The target is a cytochrome c domain-containing protein from the Bacteroidota/Chlorobiota group: MQPHHFSLRHPLIRISTTLLLCFFCPTCAEPAKDSASPDSVWLKGTSDEKFHTVARQLRGFDMAMMETAHRYTELYWAGRDGNWQYAKYQAEKIRTAIENGLQRRPKRAASAQTFLTFVLPEMLTAIEKQDSSLFWNRFGALTSTCNACHEAEKVAFINVAPPETRLSPAHLFK

The starting design is a 72-residue minibinder: MDLEAWVARRLQARGPSTYEEAEAALEEIEDELKALLAEELKKDPKMTPGEALRIIEDYEDLEDEILEEFKQ

Modelled complex:
Amino acid sequence: MQPHHFSLRHPLIRISTTLLLCFFCPTCAEPAKDSASPDSVWLKGTSDEKFHTVARQLRGFDMAMMETAHRYTELYWAGRDGNWQYAKYQAEKIRTAIENGLQRRPKRAASAQTFLTFVLPEMLTAIEKQDSSLFWNRFGALTSTCNACHEAEKVAFINVAPPETRLSPAHLFK
Amino acid sequence: MDLEAWVARRLQARGPSTYEEAEAALEEIEDELKALLAEELKKDPKMTPGEALRIIEDYEDLEDEILEEFKQ
Repeated sequence: MQPHHFSLRHPLIRISTTLLLCFFCPTCAEPAKDSASPDSVWLKGTSDEKFHTVARQLRGFDMAMMETAHRYTELYWAGRDGNWQYAKYQAEKIRTAIENGLQRRPKRAASAQTFLTFVLPEMLTAIEKQDSSLFWNRFGALTSTCNACHEAEKVAFINVAPPETRLSPAHLFK
Repeated sequence: MDLEAWVARRLQARGPSTYEEAEAALEEIEDELKALLAEELKKDPKMTPGEALRIIEDYEDLEDEILEEFKQ
């Protein structure tokens, strides 16, 4: 903006008196009205353009799989700790992550159906029962079904296996 | 790889004229891409599974854009 000819403010004279006096006080700052004006710093254009920008930032199914991979690992360690509340949290978030990914990539729905409809609910049942033996049985089925979907989607070069090294900072609280 | 050029050539060779034809063609092209990436993972030590997934996701974004044009 080229002209800053607006006299924005009265000259401020501050007397440090120690040295100076300042009777000048800028008027109250403009109210912090968040005008969700048509544009923000990074979301610009029409509503359609803004939604397109947000959708691209969310990315697609690869982002859902990145979240799922993290949560699968946390679910494993929660099971090892007997931390059933954390296990439930992670398993529920796996469901949400995959459902969100399918919203972006609906043609994957058939490949994910067994996982979402049977395997994940049975995993959650084992967690709610706090049954370690059943948990590990259902975790095995969950792992196999992750890989079945990858086979059906012709990405079998991605193989899911239980973690060998615990890199998670999350531990059971005592 | 220039993914847009690679896809454009294969789509052009098939010549779809309807949304349904384009959808079928793009599914075949995606299968070809996945097969190509699976072979590159065996042969190219610089190719990682993460890179292959990123290429597939870029393809699916491009697929959405192409199909949107056939709806018009």

The target site combines basic residues (Arg56, Arg59, Arg105, Lys107, Arg108, Lys154), acidic Asp62 and Glu153, and nonpolar side chains including Met63, Met65, Met66, Val155, Phe157 and Ile158. The binder meets it with its second and third helices. Every structure and binding outcome here is a computational prediction rather than an experimental observation. Each variant is built on and compared with the working design, the best one so far.

## Variant 1

Q: What do E30V and E60N do to the starting design?

A: They are predicted to be deleterious. Binder Glu30 starts with salt bridges to target Lys107 and Arg108, and binder Glu60 with bridges to target Arg105 and Arg108. Without these acids no reliable pose emerges, suggesting that this basic patch needs countercharge.

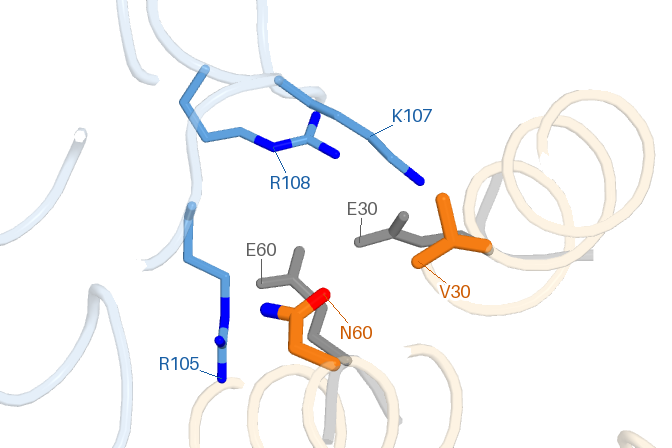
E30V and E60N beside target Arg105, Lys107 and Arg108, with old side chains gray, new ones orange and target residues blue. Each close-up shows one of several predicted models, with close polar atoms joined by dashes; only those that persist from model to model count as bonds in the text.

## Variant 2

Q: How do E57M and D64K fare?

A: The modelled interface deteriorates, and the binder's placement becomes uncertain. Both original acids pair with target Arg105, and binder Glu57 also hydrogen-bonds to the target backbone at Gly60 and Phe61. Methionine cannot replace those bonds, and lysine may repel the arginine.

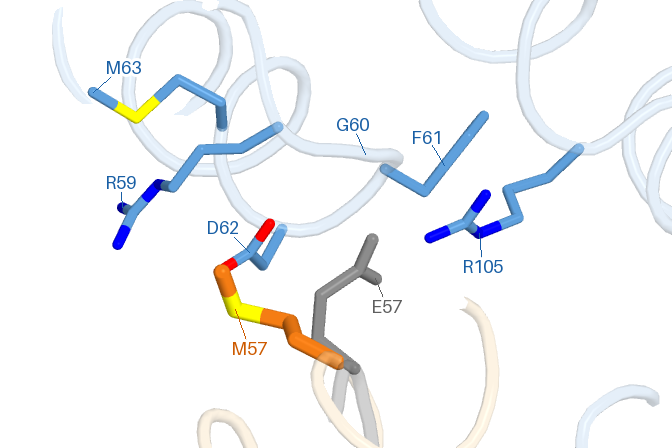
E57M, laid onto the earlier pose, near target Gly60, Phe61, Asp62 and Arg105.

## Variant 3

Q: What follows from E63Q and D64P?

A: The pair is predicted to be neutral and is not kept. Binder Gln63 only grazes target Lys107, and binder Pro64 has no lasting partner. The former salt bridges to target Lys107 and Arg105 appear dispensable here.

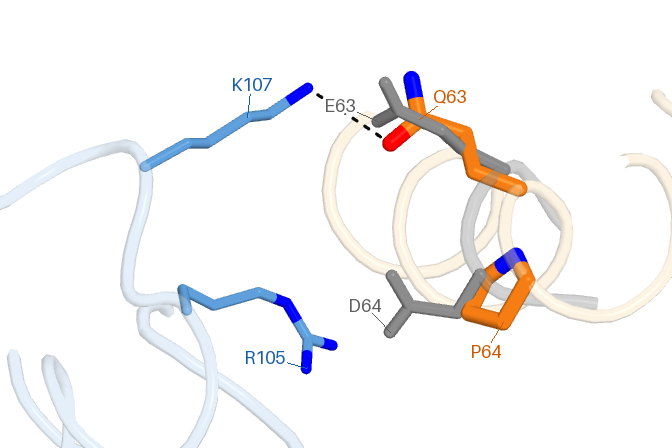
E63Q and D64P with target Arg105 and Lys107.

## Variant 4

Q: What about L41F with D64A?

A: The modelled interface is about as good as before, so the starting design stays. Binder Phe41 rests on target Phe157 as leucine does, while alanine gives up the bridge to target Arg105. The pose shifts, adding packing on target Phe157 and Ile158 but breaking a bridge to target Arg56 and putting binder Arg54 near like-charged target Arg59. These effects may cancel.

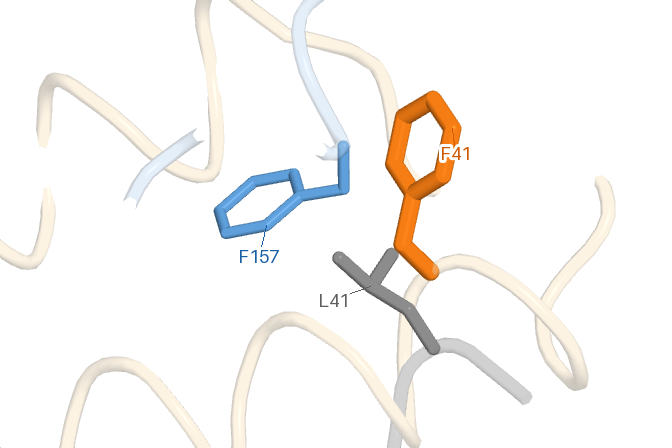
L41F beside target Phe157.

## Variant 5

Q: What is the effect of K34H and E63Y?

A: They are predicted to be deleterious, leaving no dependable pose. Binder Lys34 bonds to both the side chain and backbone of target Glu153 and lies against target Lys154 and Val155. Histidine, shorter and mostly uncharged, probably cannot do the same. Tyrosine, which removes the acid facing target Lys107, may also contribute.

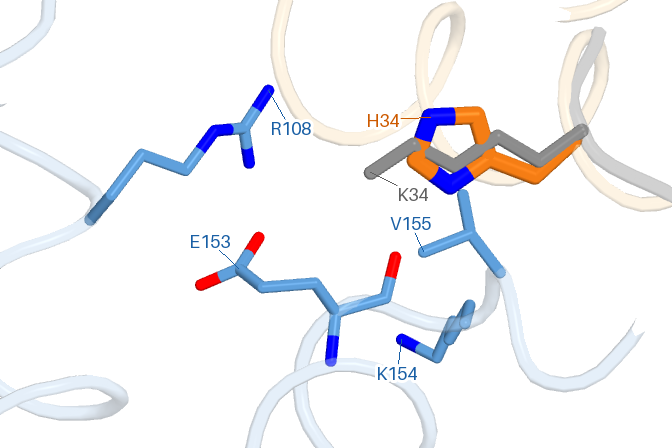
K34H, laid onto the earlier pose, near target Glu153, Lys154 and Val155.

## Variant 6

Q: How does the interface respond to R54F and E57D?

A: The modelled interface improves, and both changes enter the working design. Binder Arg54 has no steady partner, whereas Phe54 packs against target Arg59 and makes a backbone hydrogen bond to it. Binder Asp57 retains the glutamate's contacts and, along with binder Asp58, gains a salt bridge to that arginine. Removing a positive charge may help these acids engage it, though neither change is tested alone.

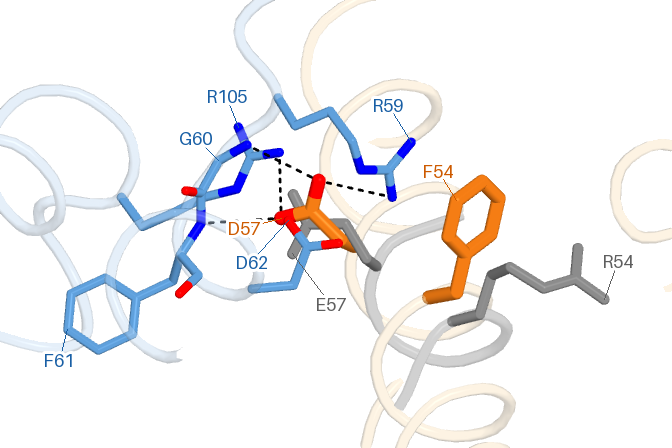
R54F and E57D with target Arg59, Gly60, Phe61, Asp62 and Arg105.

## Variant 7

Q: What happens with L53M and D64E?

A: The pair is predicted to be beneficial and is carried forward. As the pose shifts, binder residue 53 leaves target Ile158 for Asp62 and Met65. Binder Asp64, by now only brushing target Arg105, becomes a glutamate that bridges target Arg104 and Arg105. Extra reach plausibly helps at either position.

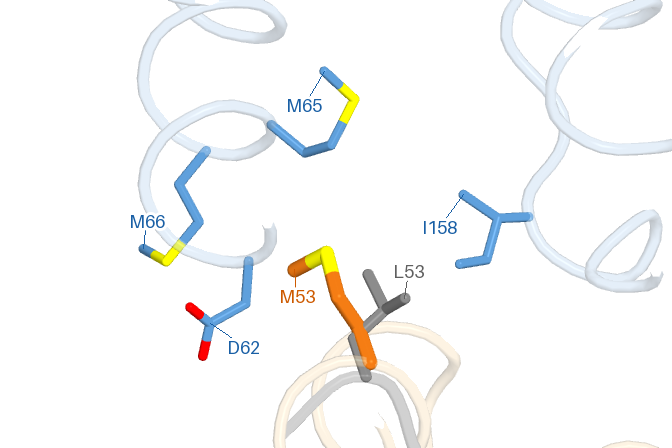
L53M among target Asp62, Met65, Met66 and Ile158.

## Variant 8

Q: Where do F54P and E63Q lead?

A: The modelled interface deteriorates sharply. In the working design, binder Phe54 now lies against target Asp62, Met63 and Met66. Proline loses nearly all of this, plus the backbone bond to target Arg59, and may distort the helix. Binder Gln63 still hydrogen-bonds to target Lys107 and is tolerated in variant 3, so proline is the likelier cause.

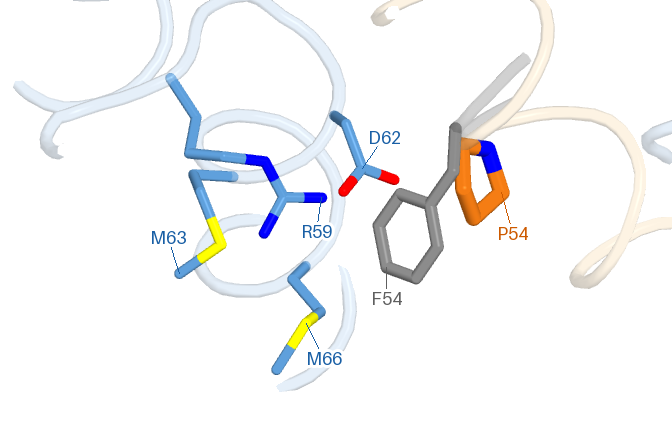
F54P with target Arg59, Asp62, Met63 and Met66.

## Variant 9

Q: How do L41V and F54Y compare with the working design?

A: They are predicted to be neutral and are not adopted. Binder Val41 still reaches target Phe157. Binder Tyr54 keeps the backbone bond to target Arg59 and packs against that residue instead of the methionines, suggesting that another aromatic ring can find comparable support.

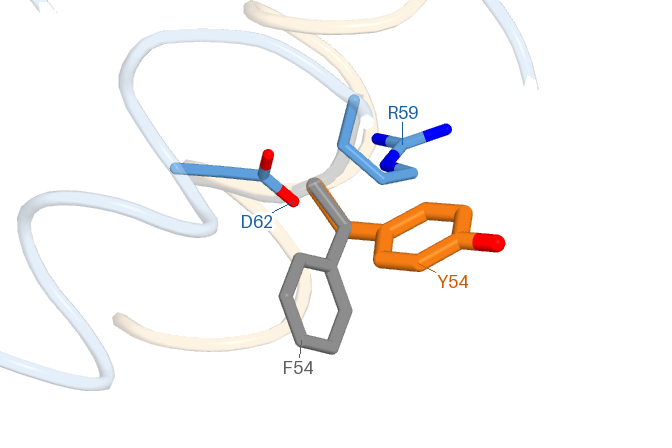
F54Y near target Arg59 and Asp62, with the old binder laid onto the new pose.

## Variant 10

Q: What do F54D and D58S do?

A: They are predicted to be strongly deleterious. Binder Asp54 gains a salt bridge to target Arg59 while Ser58 loses one. The ring's packing disappears, the new acid sits near target Asp62, and binder Asp57 loses its bond to the target backbone at Phe61. An acid seems a poor substitute for the ring, even beside an arginine.

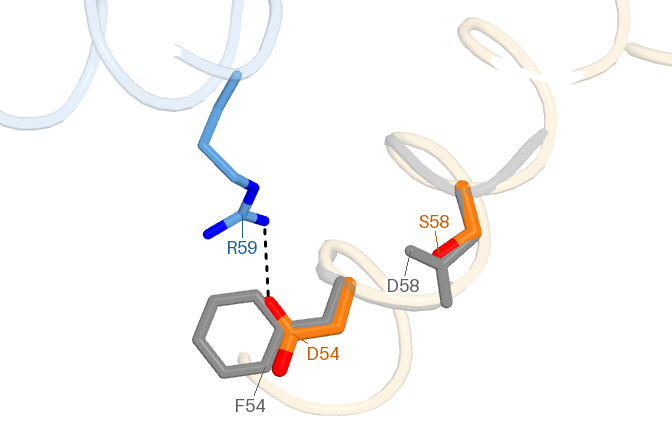
F54D and D58S near target Arg59, with the old binder laid onto the new pose.

## Variant 11

Q: What comes of E63Q and E64F?

A: The modelled interface deteriorates. Binder Phe64 finds no stable contact to replace the bridges to target Arg104 and Arg105, and binder Gln63 scarcely reaches target Lys107. Given the tolerance for E63Q in variant 3, the change at binder position 64 probably matters more.

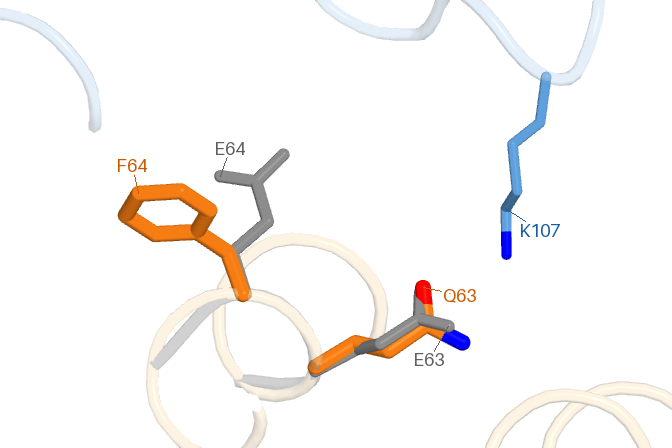
E63Q and E64F with target Lys107, the old binder laid onto the new pose.

## Variant 12

Q: How do A38N and E64G fare?

A: This combination is predicted to be deleterious. Binder Asn38 keeps alanine's contact with target Phe157 and adds a hydrogen bond to the target backbone at Lys154. Binder Gly64, however, loses the arginine bridges and may loosen the helix, which could outweigh that gain.

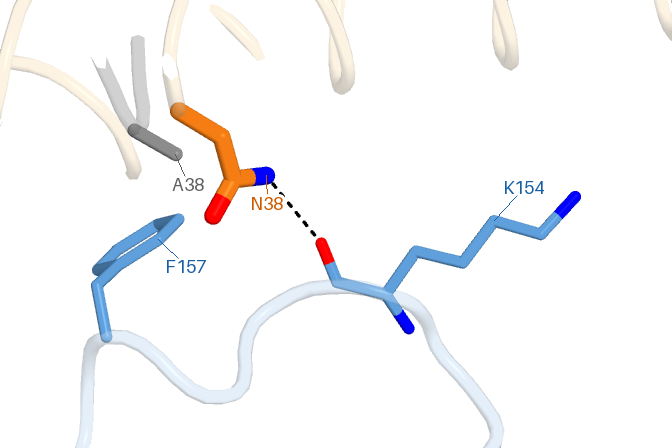
A38N beside target Lys154 and Phe157.

## Variant 13

Q: What is the result of D31N and K34P?

A: The modelled interface deteriorates severely, and the binder cannot be placed with confidence. Binder Asp31 and Lys34 normally pair with target Lys154 and Glu153, respectively. Both complementary charges are removed, and proline may also disrupt the second helix.

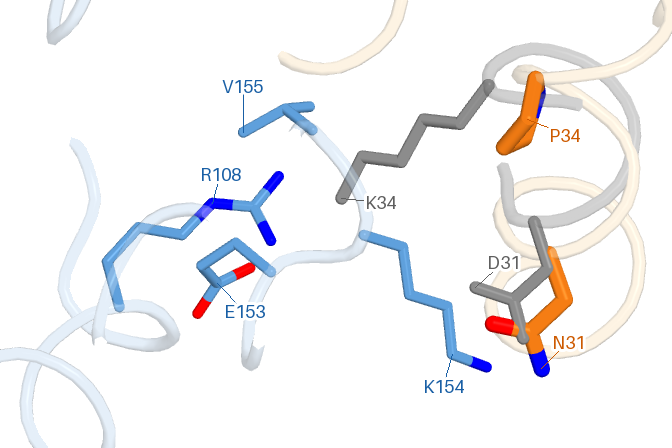
D31N and K34P, laid onto the earlier pose, near target Glu153, Lys154 and Val155.

## Variant 14

Q: What about K34H with D57A?

A: A strongly deleterious effect is predicted, with no trustworthy pose. Alanine lacks the carboxylate that links binder Asp57 to target Arg59, Arg105 and the backbone of Gly60 and Phe61. Histidine again replaces the lysine facing target Glu153. Either loss could be responsible.

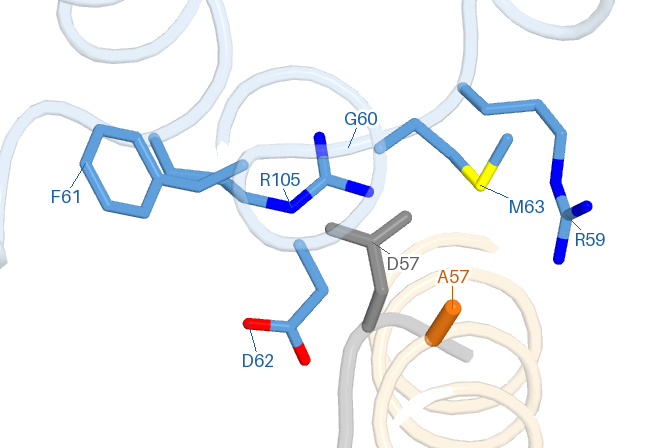
D57A with target Arg59, Gly60, Phe61 and Arg105.

## Variant 15

Q: What follows from F54L and E60M?

A: The modelled interface deteriorates. Binder Leu54 only skims target Arg59 and Asp62, losing the ring's methionine contacts. Binder Met60 lies against target Arg105 and Arg108 but cannot form the glutamate's salt bridges. Lost packing and lost charge may both count.

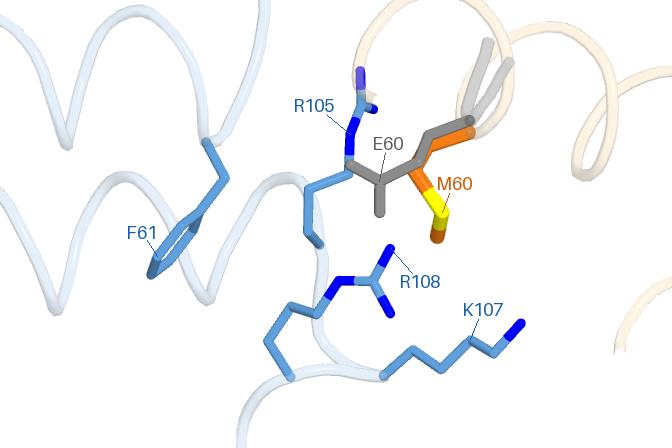
E60M near target Phe61, Arg105, Lys107 and Arg108.

## Variant 16

Q: What happens with L41V and E60D?

A: They are predicted to be beneficial, and both are kept. Binder Val41 preserves the contact with target Phe157, while binder Asp60 retains the bridges to target Arg105 and Arg108 and adds one to Lys107. Since L41V also appears in neutral variant 9, the shorter acid is the likelier source of the gain, though it is not isolated.

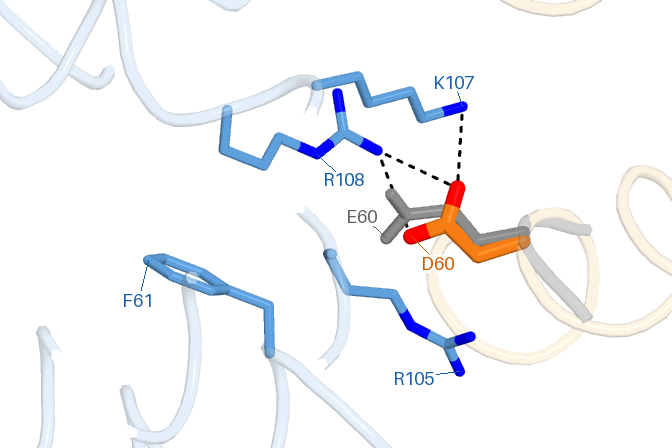
E60D near target Phe61, Arg105, Lys107 and Arg108.

## What the target favors

Variant 16 is the best design overall, carrying L41V, L53M, R54F, E57D, E60D and D64E. Its interface is modelled with confidence and predicted to be far better than the starting one.

Its sequence is: MDLEAWVARRLQARGPSTYEEAEAALEEIEDELKALLAEEVKKDPKMTPGEAMFIIDDYDDLEEEILEEFKQ

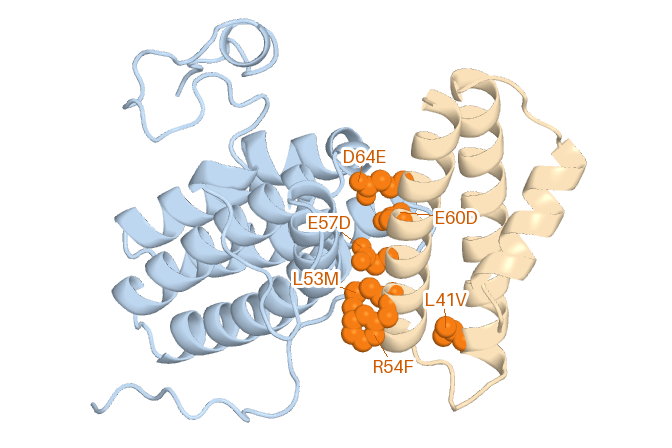
The final complex, with the target pale blue, the binder pale orange and side chains that differ from the start as orange spheres.

The predictions favor an acidic third helix facing the target's basic residues. Aspartate suits binder position 57, between target Arg59 and Arg105, and position 60, among target Arg105, Lys107 and Arg108. Binder Asp58 and Glu64 support them, while the charge at 63 seems less important. Alongside these acids, the models favor an aromatic ring at binder position 54 and methionine at 53, near the target's methionines.

On the second helix, they favor keeping binder Glu30, Asp31 and Lys34 opposite complementary charges, while position 41 accepts several nonpolar side chains against target Phe157. Because all changes come in pairs, these individual preferences are inferences. The predictions argue against removing the acids at binder positions 57 and 60, replacing Glu64 with an uncharged residue, putting histidine or proline at 34, and exchanging the ring at 54 for proline, aspartate or leucine.